Nanobody replacements against a PqqD family protein

A phenylalanine on one of the target's helices marked this site, lying among leucines and other nonpolar residues with acidic side chains nearby. The target was a PqqD family protein from Desulfovibrionaceae, possibly a single domain of it, and the binder was a nanobody. Every structure and binding outcome below was a computed estimate, and none was measured.

Target sequence: MWFKRRPAKPVEPAHADPPENVEERRRNLDMRPARNRLVREERTEQGFARLIYLSAYKPWFAGVARRLGMWDGKPLERKLELDELGTFCWELIDGRNSVRDVAARLAGHYGLPGREAELAVAGFLRELGRRGIVGLRD

Starting nanobody: EVQLQESGGGLVQAGGSLRLSCAASGSSISTKSMGWYRQAPGKQREVVAVILSDGSTGYVDSVKGRFTISRDNAKNTVYLQMNSLKPEDTAVYYCNVIVFVRFGPREWGKGTLVTVSS

The two are predicted to dock like this:
Amino acid sequence: MWFKRRPAKPVEPAHADPPENVEERRRNLDMRPARNRLVREERTEQGFARLIYLSAYKPWFAGVARRLGMWDGKPLERKLELDELGTFCWELIDGRNSVRDVAARLAGHYGLPGREAELAVAGFLRELGRRGIVGLRD
Amino acid sequence: EVQLQESGGGLVQAGGSLRLSCAASGSSISTKSMGWYRQAPGKQREVVAVILSDGSTGYVDSVKGRFTISRDNAKNTVYLQMNSLKPEDTAVYYCNVIVFVRFGPREWGKGTLVTVSS
């Protein structure tokens, strides 16, 4: 029986949906994300970023697929699109801005509540981090 | 999955008002963050107003105090009340779900044209 890993759901701007340890959130806000230099970037017709990255594909069926000769074991190239809010945040990811800095810029530019912007940016970066698109630096 | 149809645009004199509607079908928008975007000729599409799933709203500075985004979940519709319109508000206006990341290309409606004459 085969199942595919479902694509991650799009990340919405903040709603305090995942419970988050307050102390862990504060430490995460001071981390400084940096882009994975292997990620390629395109622009949509609307000017939004499209990121092309290599998936570290490793669920249980990846091993089975390779053993059956159905996959050569090389990483799969994947694409995802950012909307304007995601593109705005992506342009600020430079290894120098903290998560807190990115969230403050998002909140100020779009007039969003600060706490909600922090949650949204943290969620966004978590999704990019899971995909190897960004890494965090202290 | 959600289909969105914008309406309510038109020609209006500076200082006037318009109310845009974004009717959704195919799925409920009551738990989604929604936004109004605009695109002026030769410019990139930009978000001008957002309404988050919890009802919080946000606006870019150029429209703050003049535009109001709202939602009617019973009608599955989002609105943009635009007051004190200026010629620089002239654009095609679109609504969409506000997300940071999606897989696959973004689907857009045809939009609704707002023209503000001086």

Numbering ran sequentially along each chain, without an antibody scheme. Each candidate was built from, and compared with, the working design, meaning the best one up to that point.

1. The first candidate carried R to N at position 102, in CDR3. The arginine lay against target E81 and shared a backbone-to-backbone hydrogen bond with it. Were the binder to take on this replacement, the predicted result would be better binding. Asparagine kept the backbone bond and gave up the side-chain contact, so the contacts did not explain the gain. N102 entered the working design.

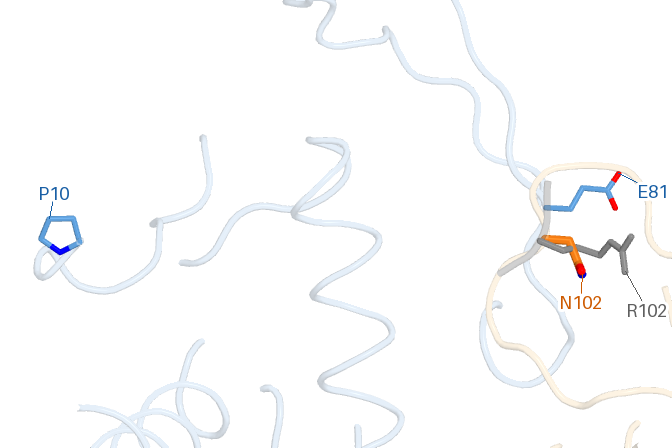
R to N at position 102 with target P10 and E81, showing the old side chain in gray, the new one in orange and the target's residues in blue. In every panel, a dashed line is a polar contact in that particular model; some don't hold up in repeat predictions, and the text doesn't count them.

2. G to N at position 104 replaced a CDR3 glycine that only grazed target E81. The computed effect on binding, judged against the working design, was a large reduction. No reliable binding arrangement emerged. The loop may have needed a backbone shape that glycine adopts most easily, and G104 stayed.

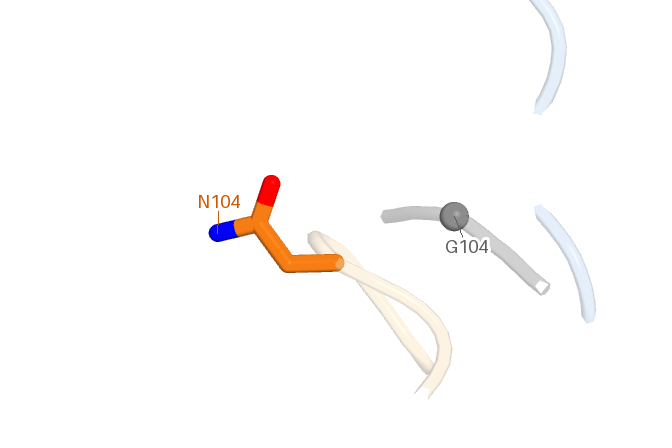
G to N at position 104, with no target residue close enough to be drawn.

3. F to I at position 100 changed a CDR3 residue whose ring sat among target L85, G86, C89, L106, A120 and F124, and whose backbone bonded to that of target D83. If tested, this candidate would be expected to come out far behind the working design. The complex could not be modelled with confidence. Isoleucine is nonpolar, but its shorter, branched shape probably could not fill the same pocket.

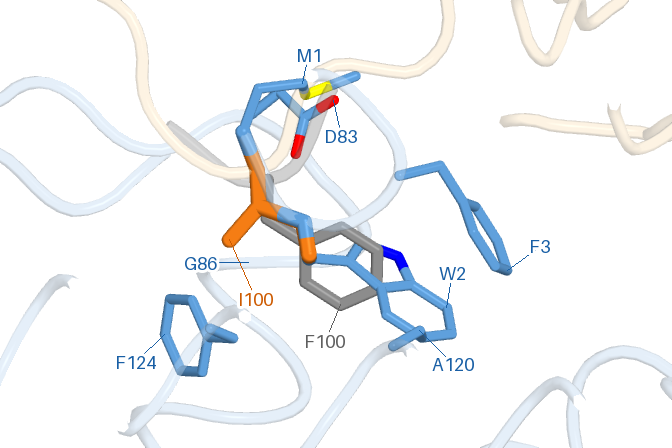
F to I at position 100, with target residues including D83, G86, A120 and F124.

4. G to Y at position 58 altered a CDR2 glycine that brushed the target's Y110, G111 and L112. The replacement was modelled as severely impairing binding. The nanobody found no dependable placement, perhaps because a ring had no room so close to this target loop.

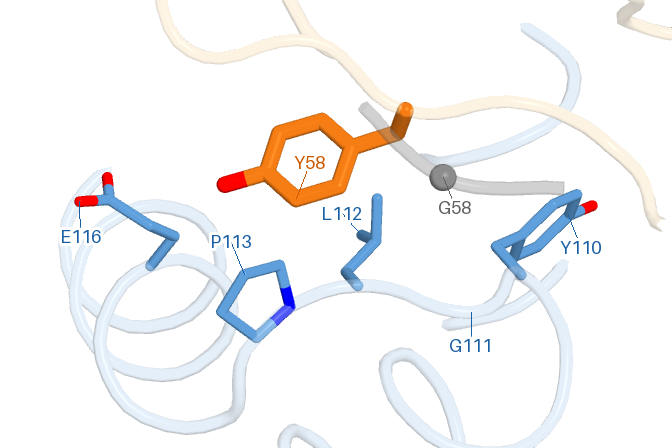
G to Y at position 58, with target Y110, G111, L112, P113 and E116.

5. V to T at position 101 changed a CDR3 valine resting on target L80, L82 and F124. Put simply, the binder was predicted to stick much less tightly. Its placement became uncertain. Threonine is nearly the same shape as valine, so the likely cost was a hydroxyl pressed against a nonpolar surface.

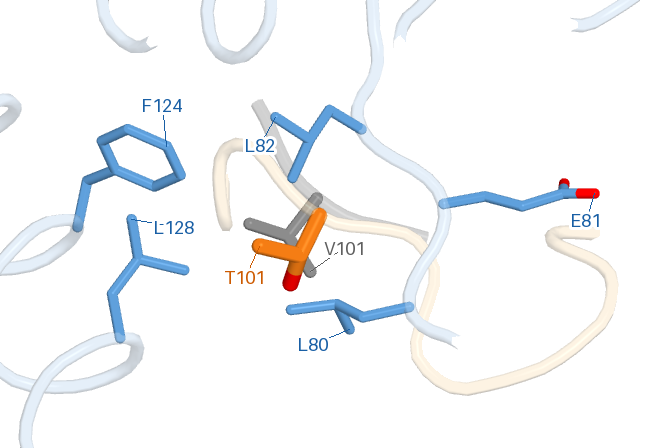
V to T at position 101, with target L80, E81, L82, F124 and L128.

6. This candidate combined I to L at position 98 with V to P at position 99, both in CDR3. Both old residues lightly touched target D83, and the isoleucine also grazed target L85. Were the binder to take on the pair, a large loss of binding would be expected. No trustworthy complex was obtained. Proline restricts the backbone and lacks an amide hydrogen, which might have disturbed the loop beside binder F100, but neither replacement was tried alone.

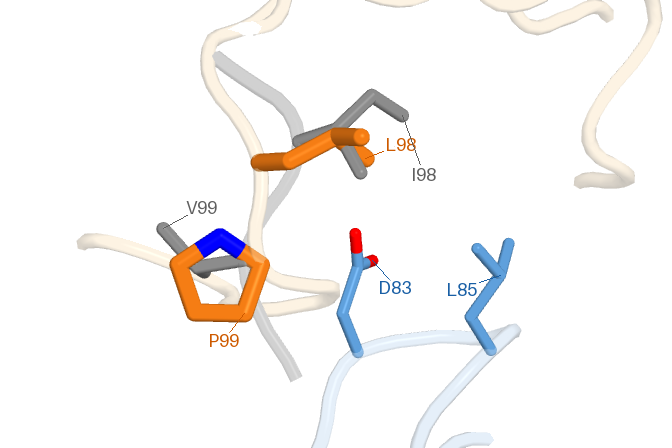
I to L at position 98 and V to P at position 99, laid onto the earlier design's pose, with target D83 and L85.

7. D to S at position 54 replaced a CDR2 aspartate whose negative charge sat close to target E116. The predicted effect on binding was a large improvement. The serine hydrogen-bonded to E116, as did binder S56, and binder F100 gained a further backbone hydrogen bond to target D83. Trading a repulsion for a neutral hydrogen-bond donor plausibly let CDR2 settle against the glutamate. S54 was carried forward.

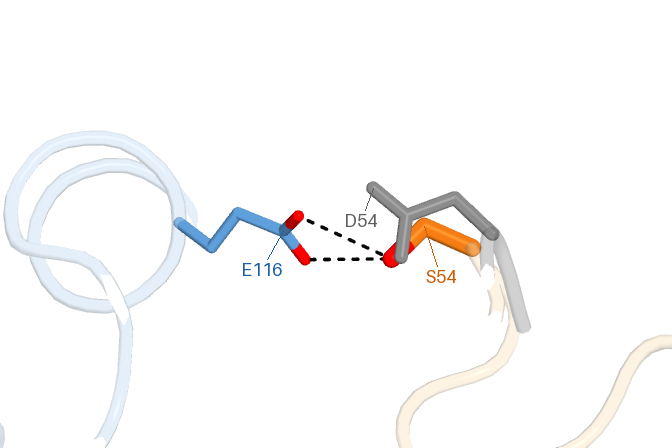
D to S at position 54, with target E116.

8. N to R at position 102 came together with F to G at position 103. The asparagine bonded to the backbone of target E81, while the phenylalanine lay on target L80, E127 and R131. If tested, the candidate should fall behind the working design, according to the prediction. Arginine kept the backbone bond, but glycine only skimmed target K79. Binder F100 also lost its added bond to target D83, and binder V101 left target L82. Removing the ring may have loosened the loop, although the two replacements could not be separated. Neither was kept.

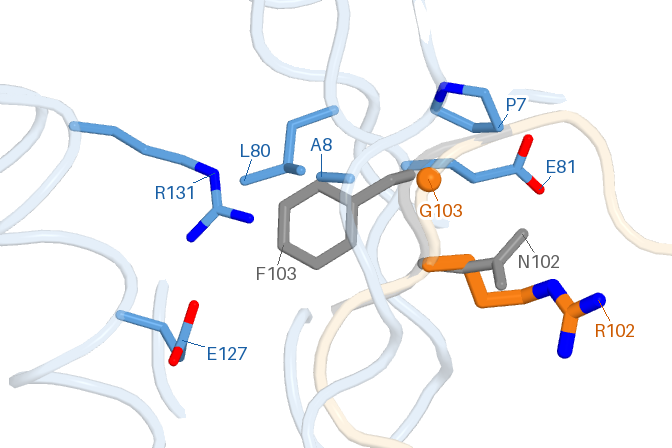
N to R at position 102 and F to G at position 103, with target residues including L80, E81, E127 and R131.

9. F to V at position 100 revisited the ring held among target L85, G86, C89, L106, A120 and F124, next to the backbone bonds with target D83. In the model, it appeared to impair binding heavily. No convincing arrangement remained. Like isoleucine, valine presumably left too much of the pocket empty.

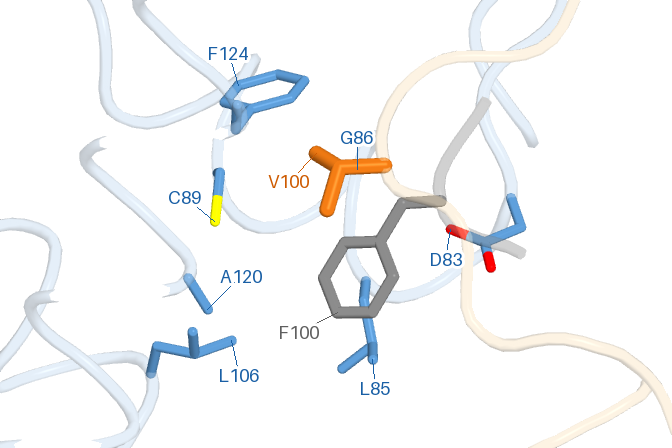
F to V at position 100, with target D83, L85, G86, C89, L106, A120 and F124.

10. T to F at position 57, in CDR2, was paired with I to Y at position 98. The threonine grazed target G111, L112 and P113, and the isoleucine rested on target L85. Put simply, this binder was expected to hold the target far less tightly. The tyrosine still met L85, but the phenylalanine found no consistent partner and the nanobody shifted. Binder F100 gained contact with target V121, and binder N102 with target E81, while framework residues Y37, R45 and V47 lost interactions with target F48, Q46 and E84, respectively. The added bulk may have unseated the framework, though either ring could have been responsible.

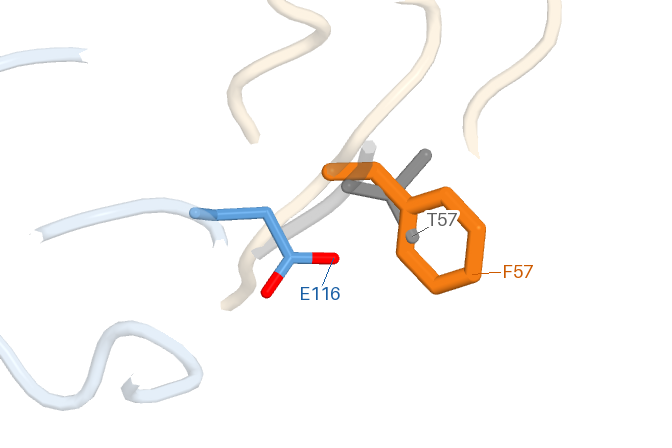
T to F at position 57, with the old binder laid onto the new pose and target E116 drawn.

11. N to R at position 102 was combined with R to N at position 106, also in CDR3. The asparagine bonded to the backbone of target E81, and the arginine lay against E81 and formed a salt bridge with target D83. Were the binder to adopt both, the computed result would be improved binding. R102 preserved the backbone bond, N106 only brushed target F48 and E81, and binder Y37 lost contact with F48. With the salt bridge also gone, the contacts offered no explanation, and neither replacement could be credited alone. Both entered the working design.

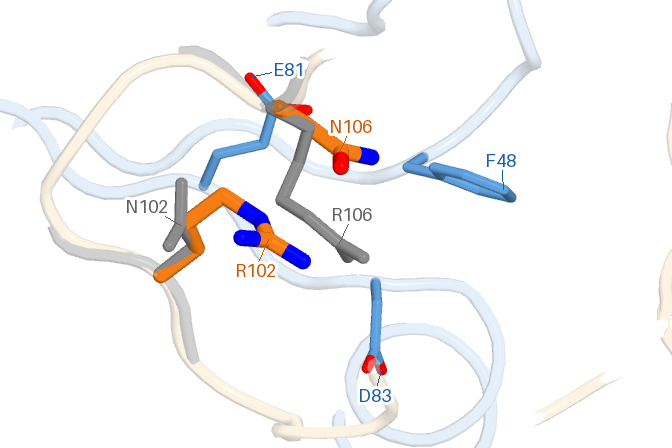
N to R at position 102 and R to N at position 106, with target F48, E81 and D83.

12. G to A at position 58 added a methyl group where glycine skimmed target Y110, G111 and L112. The modelled effect on binding was a large reduction. Alanine pressed on G111 and L112, and binder N106 gained hydrogen bonds to target E81. However, binder Y59 lost its backbone bond to target Y110, and binder V47 and S56 came away from target L85 and P113, respectively. Together with the tyrosine result, this suggested that even a small side chain held CDR2 off the target loop.

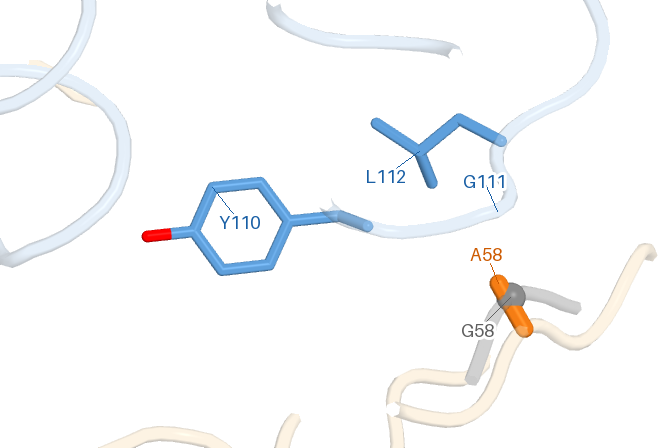
G to A at position 58, with target Y110, G111 and L112.

13. V to N at position 101 replaced the valine that now touched target L80, L82, F124 and E127. If tested, this candidate would be predicted to finish well behind the working design. Asparagine retained only L80 and F124, although binder N106 gained a backbone hydrogen bond to target E81. As with threonine, a polar group seemed ill suited to this largely nonpolar patch.

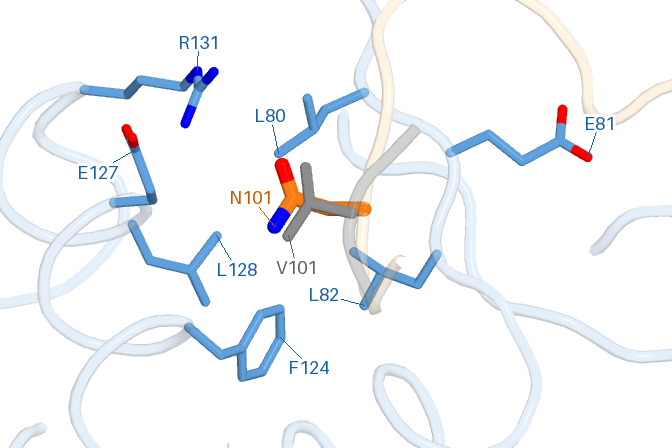
V to N at position 101, with target residues including L80, L82, F124 and E127.

14. F to N at position 100 exchanged the ring lying among target L85, G86, C89, L106, A120 and F124 for a small amide. The replacement was modelled as greatly weakening binding. The nanobody could not be placed reliably. Asparagine probably underfilled the pocket, as the other replacements had, and also brought polarity into it.

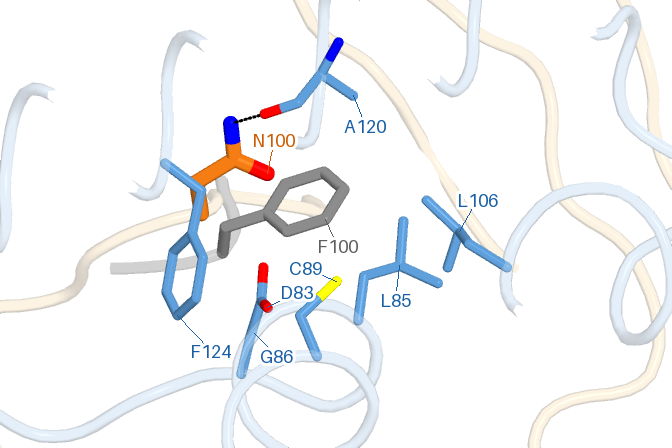
F to N at position 100, with target D83, L85, G86, C89, L106, A120 and F124.

15. F to I at position 103 changed the ring lying on target L80, E127 and R131. Put simply, the binder was predicted to stick about as tightly as before. Isoleucine kept only the contact with L80, suggesting that this nonpolar contact was enough. The working design retained F103.

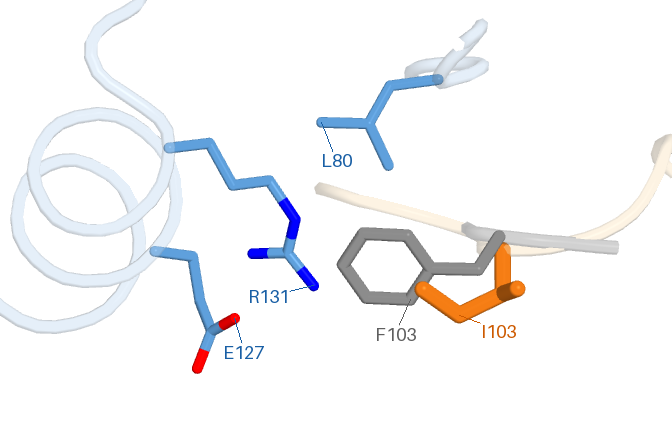
F to I at position 103, with target L80, E127 and R131.

The best design overall was candidate 11, predicted to bind far better than the start, with a confidently modelled interface. It carried D to S at position 54 and R to N at position 106, while position 102 had returned to its original arginine.

Final nanobody: EVQLQESGGGLVQAGGSLRLSCAASGSSISTKSMGWYRQAPGKQREVVAVILSSGSTGYVDSVKGRFTISRDNAKNTVYLQMNSLKPEDTAVYYCNVIVFVRFGPNEWGKGTLVTVSS

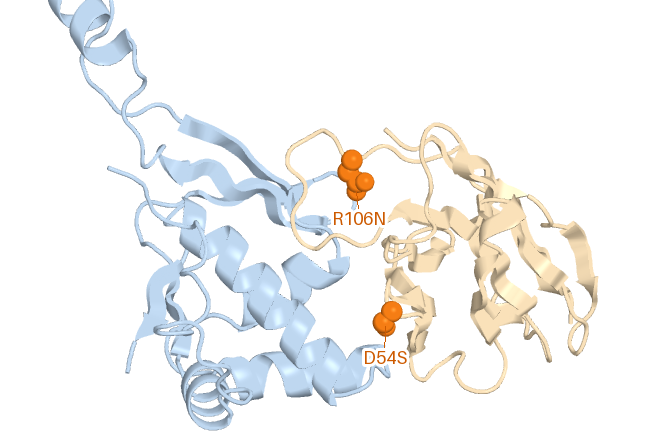
The whole final complex, with the target in pale blue, the binder in pale orange and the side chains that differ from the start as orange spheres.

The predictions favored an interface built around binder F100, with its large ring in the pocket beside target F124 and its backbone bonded to target D83. Smaller side chains fared badly there, whether polar or not. Position 101 favored nonpolar valine against target L80, L82 and F124, while position 103 accepted either phenylalanine or isoleucine on L80. Position 102 bonded to target E81 through its backbone with either side chain tried, and the salt bridge from position 106 appeared dispensable.

In CDR2, the predictions favored a neutral hydrogen-bond donor at position 54 facing target E116, and glycine at position 58, which seemed to let binder Y59 reach the backbone of target Y110. They argued against a negative charge near E116, polar groups at positions 100 and 101, and giving up the glycines at positions 58 and 104.